The binding site on the putative bacterial lipoprotein LppC is built largely from loops, in which aromatic rings and prolines lie beside charged side chains and exposed backbone. A binder has to cover the greasy surfaces without leaving the polar groups short of partners or placing like charges together.

The target sequence is: MKLTSRAFEEGESIPRKYTCQGEGVSPPLEISGVPADAKSLVLLLDDPDVPTFVRKEQMWDHWVVYDIPSSTTRVEEGDKLGTLGKNTSGNNCYEGPCPPDREHRYFFHLYALDTKLGFPEGETKQEVLDAMQGHILAQAELMGRYEKS

The starting design, a helical minibinder of 92 residues, is: GIIADRIFKAYDDFDFVALRKLLKGLTFREIEQVIEILEKNAEDEDIRLLIQFLEFIKKLVKQKIIELGLHDVHNEEQQNKMLQKVLDEFRF

Predicted starting complex, target first:
Amino acid sequence: MKLTSRAFEEGESIPRKYTCQGEGVSPPLEISGVPADAKSLVLLLDDPDVPTFVRKEQMWDHWVVYDIPSSTTRVEEGDKLGTLGKNTSGNNCYEGPCPPDREHRYFFHLYALDTKLGFPEGETKQEVLDAMQGHILAQAELMGRYEKS
Amino acid sequence: GIIADRIFKAYDDFDFVALRKLLKGLTFREIEQVIEILEKNAEDEDIRLLIQFLEFIKKLVKQKIIELGLHDVHNEEQQNKMLQKVLDEFRF
């Protein structure tokens, strides 16, 4: 299974358009190689570079999406997909990169599941991760960087 | 104080919604007073981390004053106004 974006390559800067210094819409994504027995996808975006005095786990959750159709191969920028979970800011939406201190890494995590989760909107990343246990068929990752200018 | 204890509990629980709400109820000077109270127990690692977090918020306020071309980072009205903006926009 593979996760890419036509807007940036693995390890490159996320374009300003998709950040707090631009429109703040979600970037376009391409998905391939989803297992044929997958029933749904999960997409998570998080930042592991948060200072320890902000969070001991050093993690900020930017996008939590579950029950994405397993047939999904192309996500356009700003697309509504799946069911929206709650980010660390407390909102059920994409939150663009906005690191106030230095360059951070932003990881898009894709999971293919053998089930649908079936939750309403507003589950946290941890609640989604807990519900996924024993159901993960495949996973993929895309990393982009951002530093405010 | 009671406010310092509530801030520490929200911080320690990683409840950023509650923490933001508590801090938005304070002036910049009152945040400095909370830091002074917390410094009395700075042997505790979690209290030291909260002090660093509050100092980081103060730094962001001063940076925002400079970014907006305002003259005096020590002006209380500007500090309080920018504190509200920093807290509303706080994210990574």

All structures and outcomes here are computed by a model, and none is measured in an experiment.

At the start, binder Y11, L49, Q52, F53 and F56 gather around the target's own F53. The binder's tail, F90 to F92, lies against target W60, as does binder F16. Each trial mutates the incumbent, the best design so far, and is compared with it.

## Trial 1: R20K and F92M

R20K with F92M is worth a look, because the pair is predicted to leave binding about the same. The binder's terminal F92 sits among target V50, P51, V54, W60, P100 and H104. Methionine, slimmer but still nonpolar, gives up P51 and H104 while keeping the backbone hydrogen bonds to target C98 and Y106. In helix 2, K20 loses the arginine's faint contact with target S89. Neither mutation is kept.

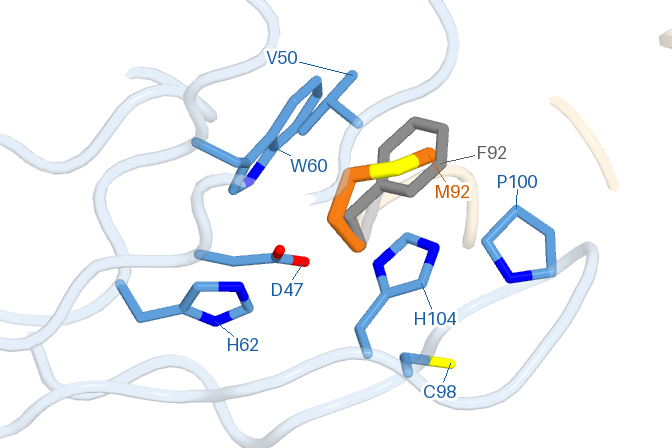
Binder F92M is shown near target V50, W60, C98 and P100, with the old side chain gray, the new one orange and target residues blue. The close-ups each come from a single predicted structure, whose polar contacts are dashed; the text follows the consensus of the predictions, so the two can differ.

## Trial 2: R91H

If R91H is introduced, the predicted verdict for binding is little change. Like arginine, histidine in the tail rests on target W60, E95 and C98, and it adds a hydrogen bond to the backbone of target G96. Binder F14 meanwhile loses target R55, which may offset that gain. The incumbent stays.

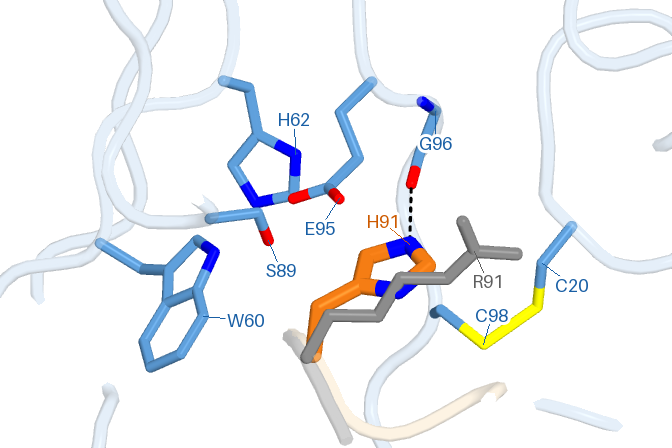
Binder R91H is shown with target W60, E95, G96 and C98.

## Trial 3: F56Y

Modelled binding by the F56Y variant resembles that of the incumbent. In helix 4, the phenylalanine spans target F53, P100 and D101, whereas tyrosine touches only F53, and binder L60 also leaves P100. The contacts do not explain why these losses cost so little. F56 is retained.

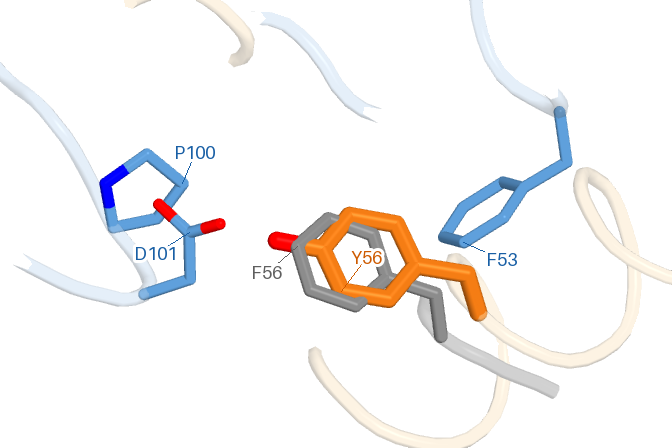
Binder F56Y is shown with target F53, P100 and D101.

## Trial 4: F14Y and R20L

The pairing of F14Y and R20L merits a look, because it hardly moves predicted binding. The ring at binder loop position 14 shifts from target R55 to K56, trading one long basic neighbour for another. L20 makes no lasting contact, and binder F56 picks up target V54. Neither mutation is carried forward.

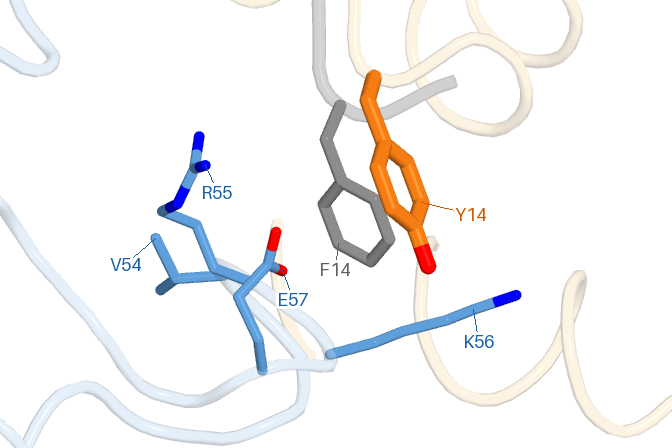
Binder F14Y is shown beside target R55 and K56.

## Trial 5: F16M and R91W

With F16M and R91W introduced, the computed verdict is essentially unchanged binding. Methionine in helix 2 still lies on target W60, and W91 keeps target W60 and C98 but loses E95. Binder E89 gains a salt bridge to target K148, and the backbone of binder F92 bonds to target H62. These additions bring no clear advantage, and the incumbent stands.

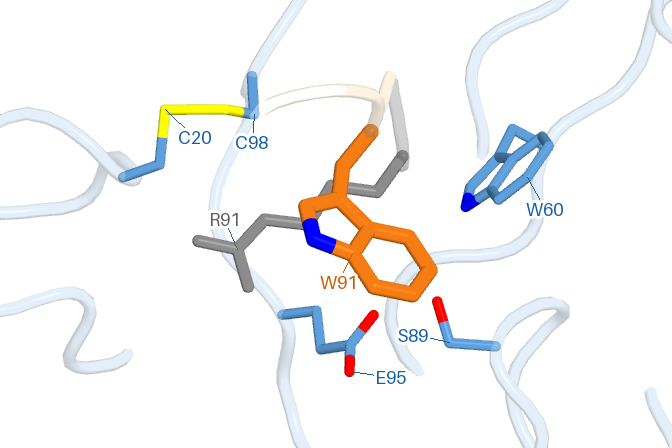
Binder R91W is shown with target W60, E95 and C98.

## Trial 6: L49R and F92L

Predicted binding by the L49R, F92L variant trails far behind that of the incumbent. Arginine in helix 4 still touches target F53 but brings a positive charge close to target K56, the salt-bridge partner of binder D46. Leucine in the tail keeps the backbone bonds while losing target P51, V54 and H104. Repulsion is a plausible cause, though neither mutation is tested alone. Both are discarded.

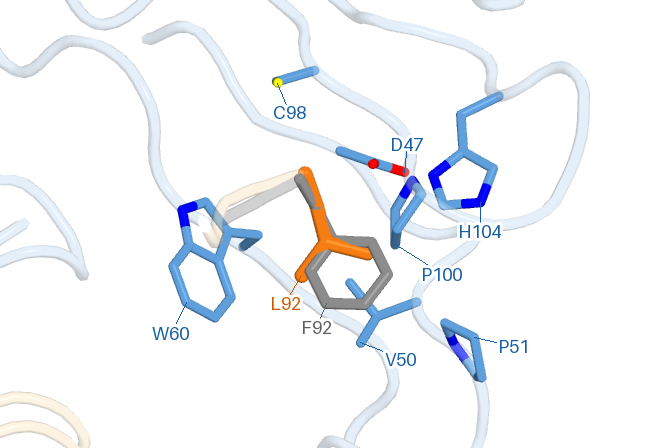
Binder F92L is shown among target V50, P51, W60, P100 and H104.

## Trial 7: R91H and F92M

R91H with F92M is worth a look, because the combination improves predicted binding. H91 again bonds to the backbone of target G96. M92 lies on target V50, W60 and P100 with its backbone bonds intact, but lacks the phenylalanine's contacts with P51, V54 and H104. Binder L60 loses target P100.

Each mutation appeared earlier without a clear benefit, so the two may fit best together, although the contacts do not show why. This variant becomes the incumbent.

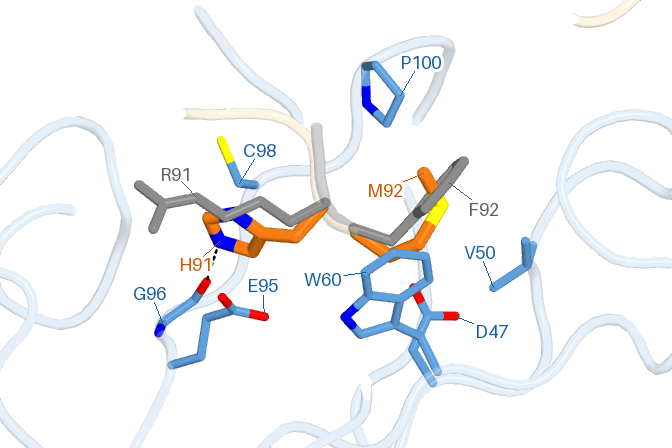
Binder R91H and F92M are shown with target V50, W60, G96, C98 and P100.

## Trial 8: L49V and F90Y

If L49V and F90Y are introduced, the modelled verdict is a large impairment. The shorter valine keeps target F53 but no longer reaches T52, while tyrosine in the tail keeps target P100 and loses V54. Binder Y11 also loses both its packing and its hydrogen bond with target F53. Despite new contacts elsewhere, the grip on this loop appears to loosen, and either mutation could be responsible. Both are dropped.

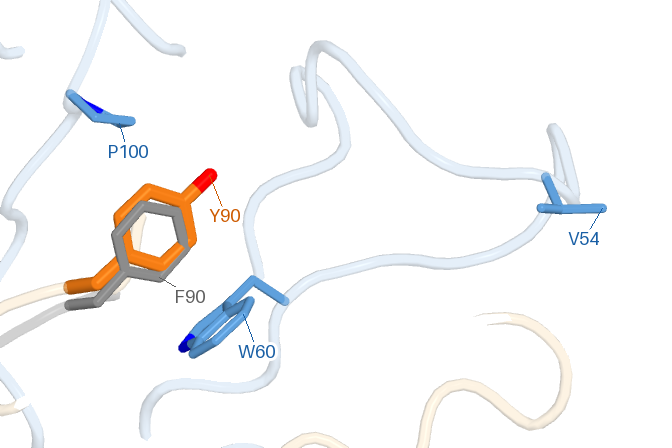
Binder F90Y is shown with target V54, W60 and P100.

## Trial 9: E89D

The E89D variant is expected to bind much as the incumbent does. This helix 5 residue only grazes target C98 before and after, so shortening it while preserving its charge probably disturbs little. E89 remains.

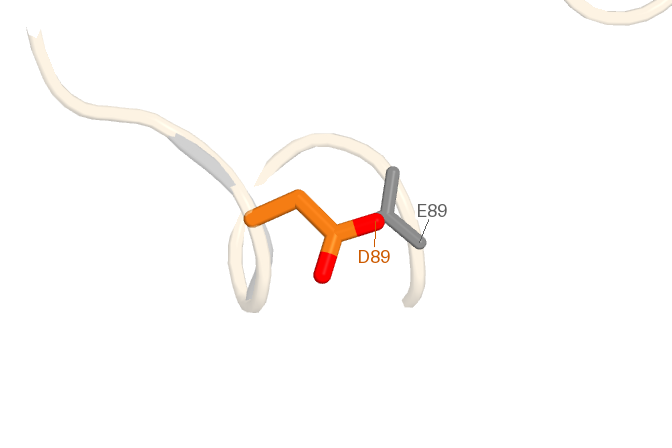
Binder E89D is shown, with no target residue close enough to be drawn.

## Trial 10: F16I

F16I deserves a look, because it strengthens predicted binding. Isoleucine keeps the contact with target W60 and adds S89, while binder L60 returns to target P100. Since methionine also reached W60 without a clear gain, albeit alongside R91W, the compact branched shape may be what suits this spot. F16I joins the incumbent.

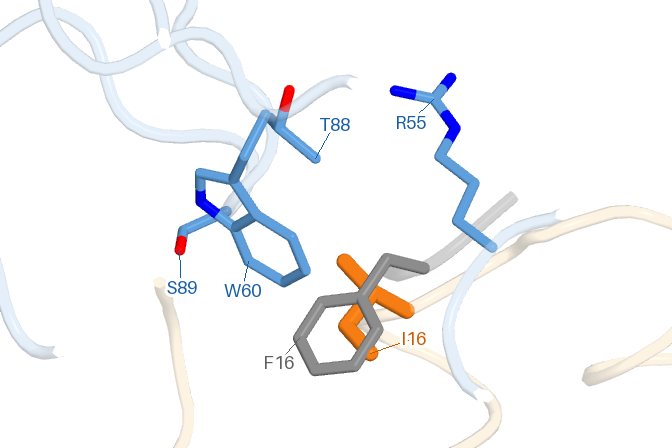
Binder F16I is shown with target R55, W60, T88 and S89.

## Trial 11: F56Y and H91W

Introducing F56Y and H91W brings a verdict of much weaker predicted binding. Y56 exchanges packing on target P100 for a hydrogen bond to its backbone, and binder L60 loses P100 too. W91 packs on and bonds to target W60 but abandons E95, C98 and the G96 hydrogen bond.

Both residues were tolerated in the starting design. The tryptophan now displaces histidine next to M92, so it may undo the benefit of that pairing, but its share cannot be separated from the tyrosine's. The incumbent stays.

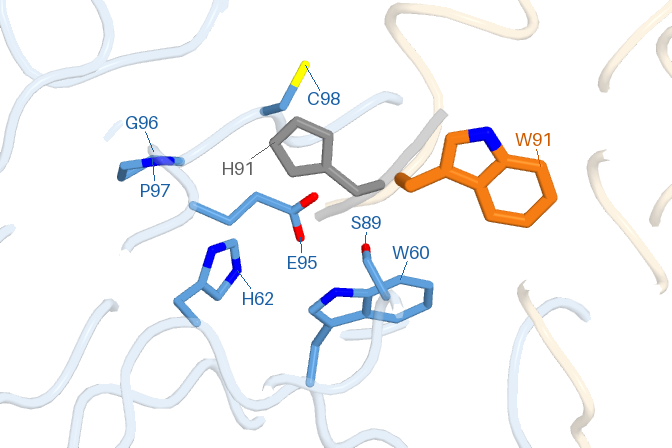
Binder H91W is shown with target W60, E95, G96 and C98.

## Trial 12: V17L and F53V

Computed binding by the V17L, F53V variant falls well short of the incumbent's. Position 17 in helix 2 merely brushes target S89 with either side chain. In helix 4, valine keeps target F53 but loses V54, and binder L60 slips off target P100. Removing a broad ring from this nonpolar patch seems the likelier cause, though it is not isolated. Neither mutation is kept.

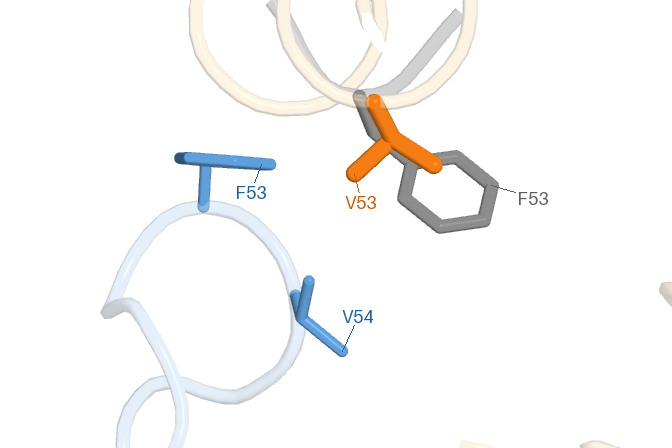
Binder F53V is shown facing target F53 and V54.

## Trial 13: F14G and K64E

F14G with K64E is worth a look, because the pair is predicted to improve binding. The incumbent's F14 lies on target R55, W60 and T88. Glycine gives up that packing but makes a backbone hydrogen bond to R55, and binder I16 now reaches R55 too. Its flexibility may let the loop settle closer.

Position 64 in helix 4 has no lasting target contact either way, but its charge reversal could still contribute. Both mutations pass into the incumbent.

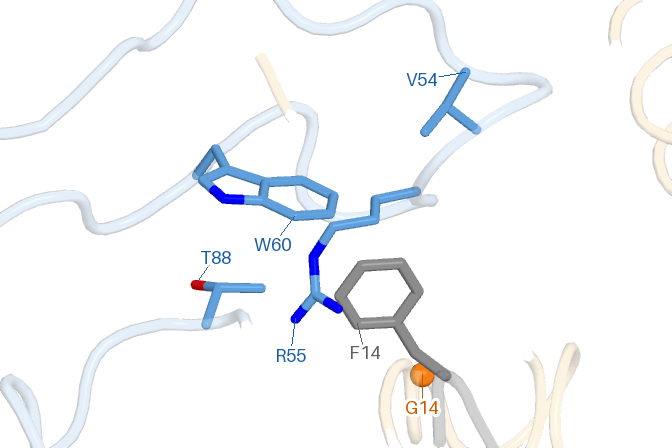
Binder F14G is shown with target R55, W60 and T88.

## Trial 14: Q52H and F53I

If Q52H and F53I are introduced, the expected verdict for binding is severe impairment. H52 still touches target F53, and I53 retains target F53 and V54, while binder F90 loses target W60. These contacts do not fully explain the drop. As with valine, a branched side chain may be a poor substitute for the ring, but a second mutation again clouds the inference. Both are set aside.

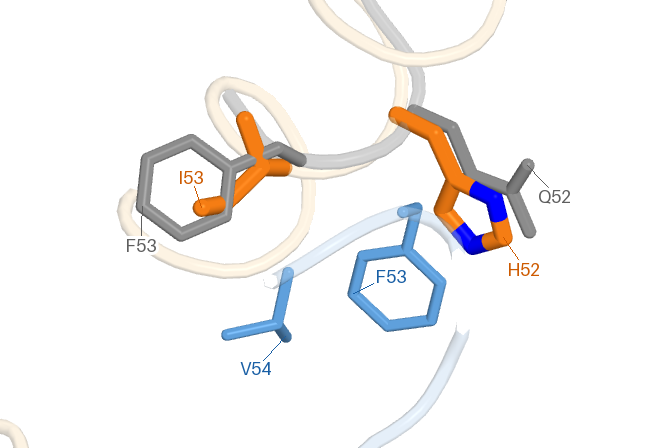
Binder Q52H and F53I are shown with target F53 and V54.

## Trial 15: Q52Y and L60F

Predicted binding by the Q52Y, L60F variant lags far behind that of the incumbent. The bulkier helix 4 residues keep their partners, Y52 on target F53 and F60 on target P100. Binder F90 moves off target W60 and onto P100, suggesting that added bulk may displace the tail. Neither mutation can be singled out, and neither is kept.

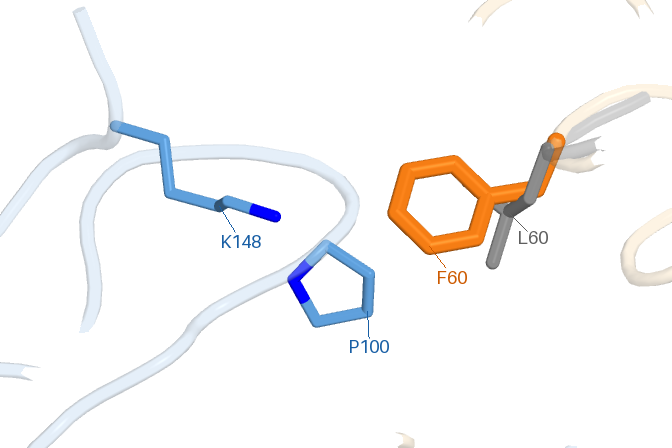
Binder L60F is shown with target P100 and K148.

## What the target wants from a binder

The best design is that of trial 13, carrying F14G, F16I, K64E, R91H and F92M. It is predicted to bind far better than the start, with a confidently modelled interface.

Its sequence is: GIIADRIFKAYDDGDIVALRKLLKGLTFREIEQVIEILEKNAEDEDIRLLIQFLEFIKKLVKQEIIELGLHDVHNEEQQNKMLQKVLDEFHM

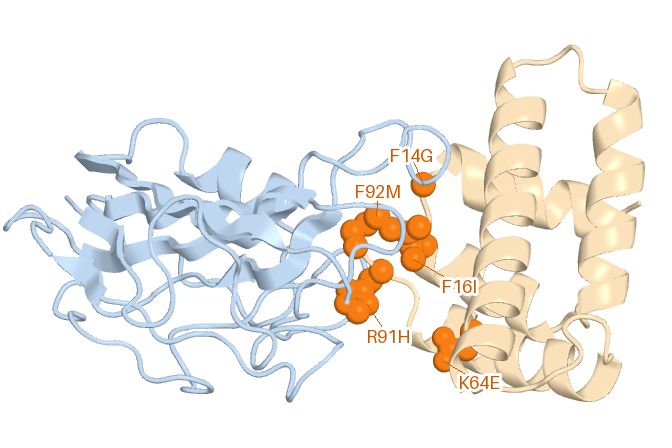
The final complex is shown with the target pale blue, the binder pale orange and the side chains that differ from the start as orange spheres.

Around target F53, the predictions favor a mostly nonpolar cradle of binder Y11, L49, F53 and F56, edged by Q52, with L60 covering target P100. Acidic binder D12 and D46 complement target K56.

Around target W60, they favor branched I16 and aromatic F90, with histidine and methionine together at binder positions 91 and 92. This tail combines packing with hydrogen bonds to target G96, C98 and Y106. Glycine at binder position 14, tested together with E64, offers a backbone bond to target R55.

The predictions argue against positive charge near target K56, smaller side chains at binder positions 49 and 53, rings at 52 and 60, tyrosine at 90, and replacing H91 with tryptophan beside M92. Each of these cautions comes from a double mutation, so it applies most firmly to the combination tried.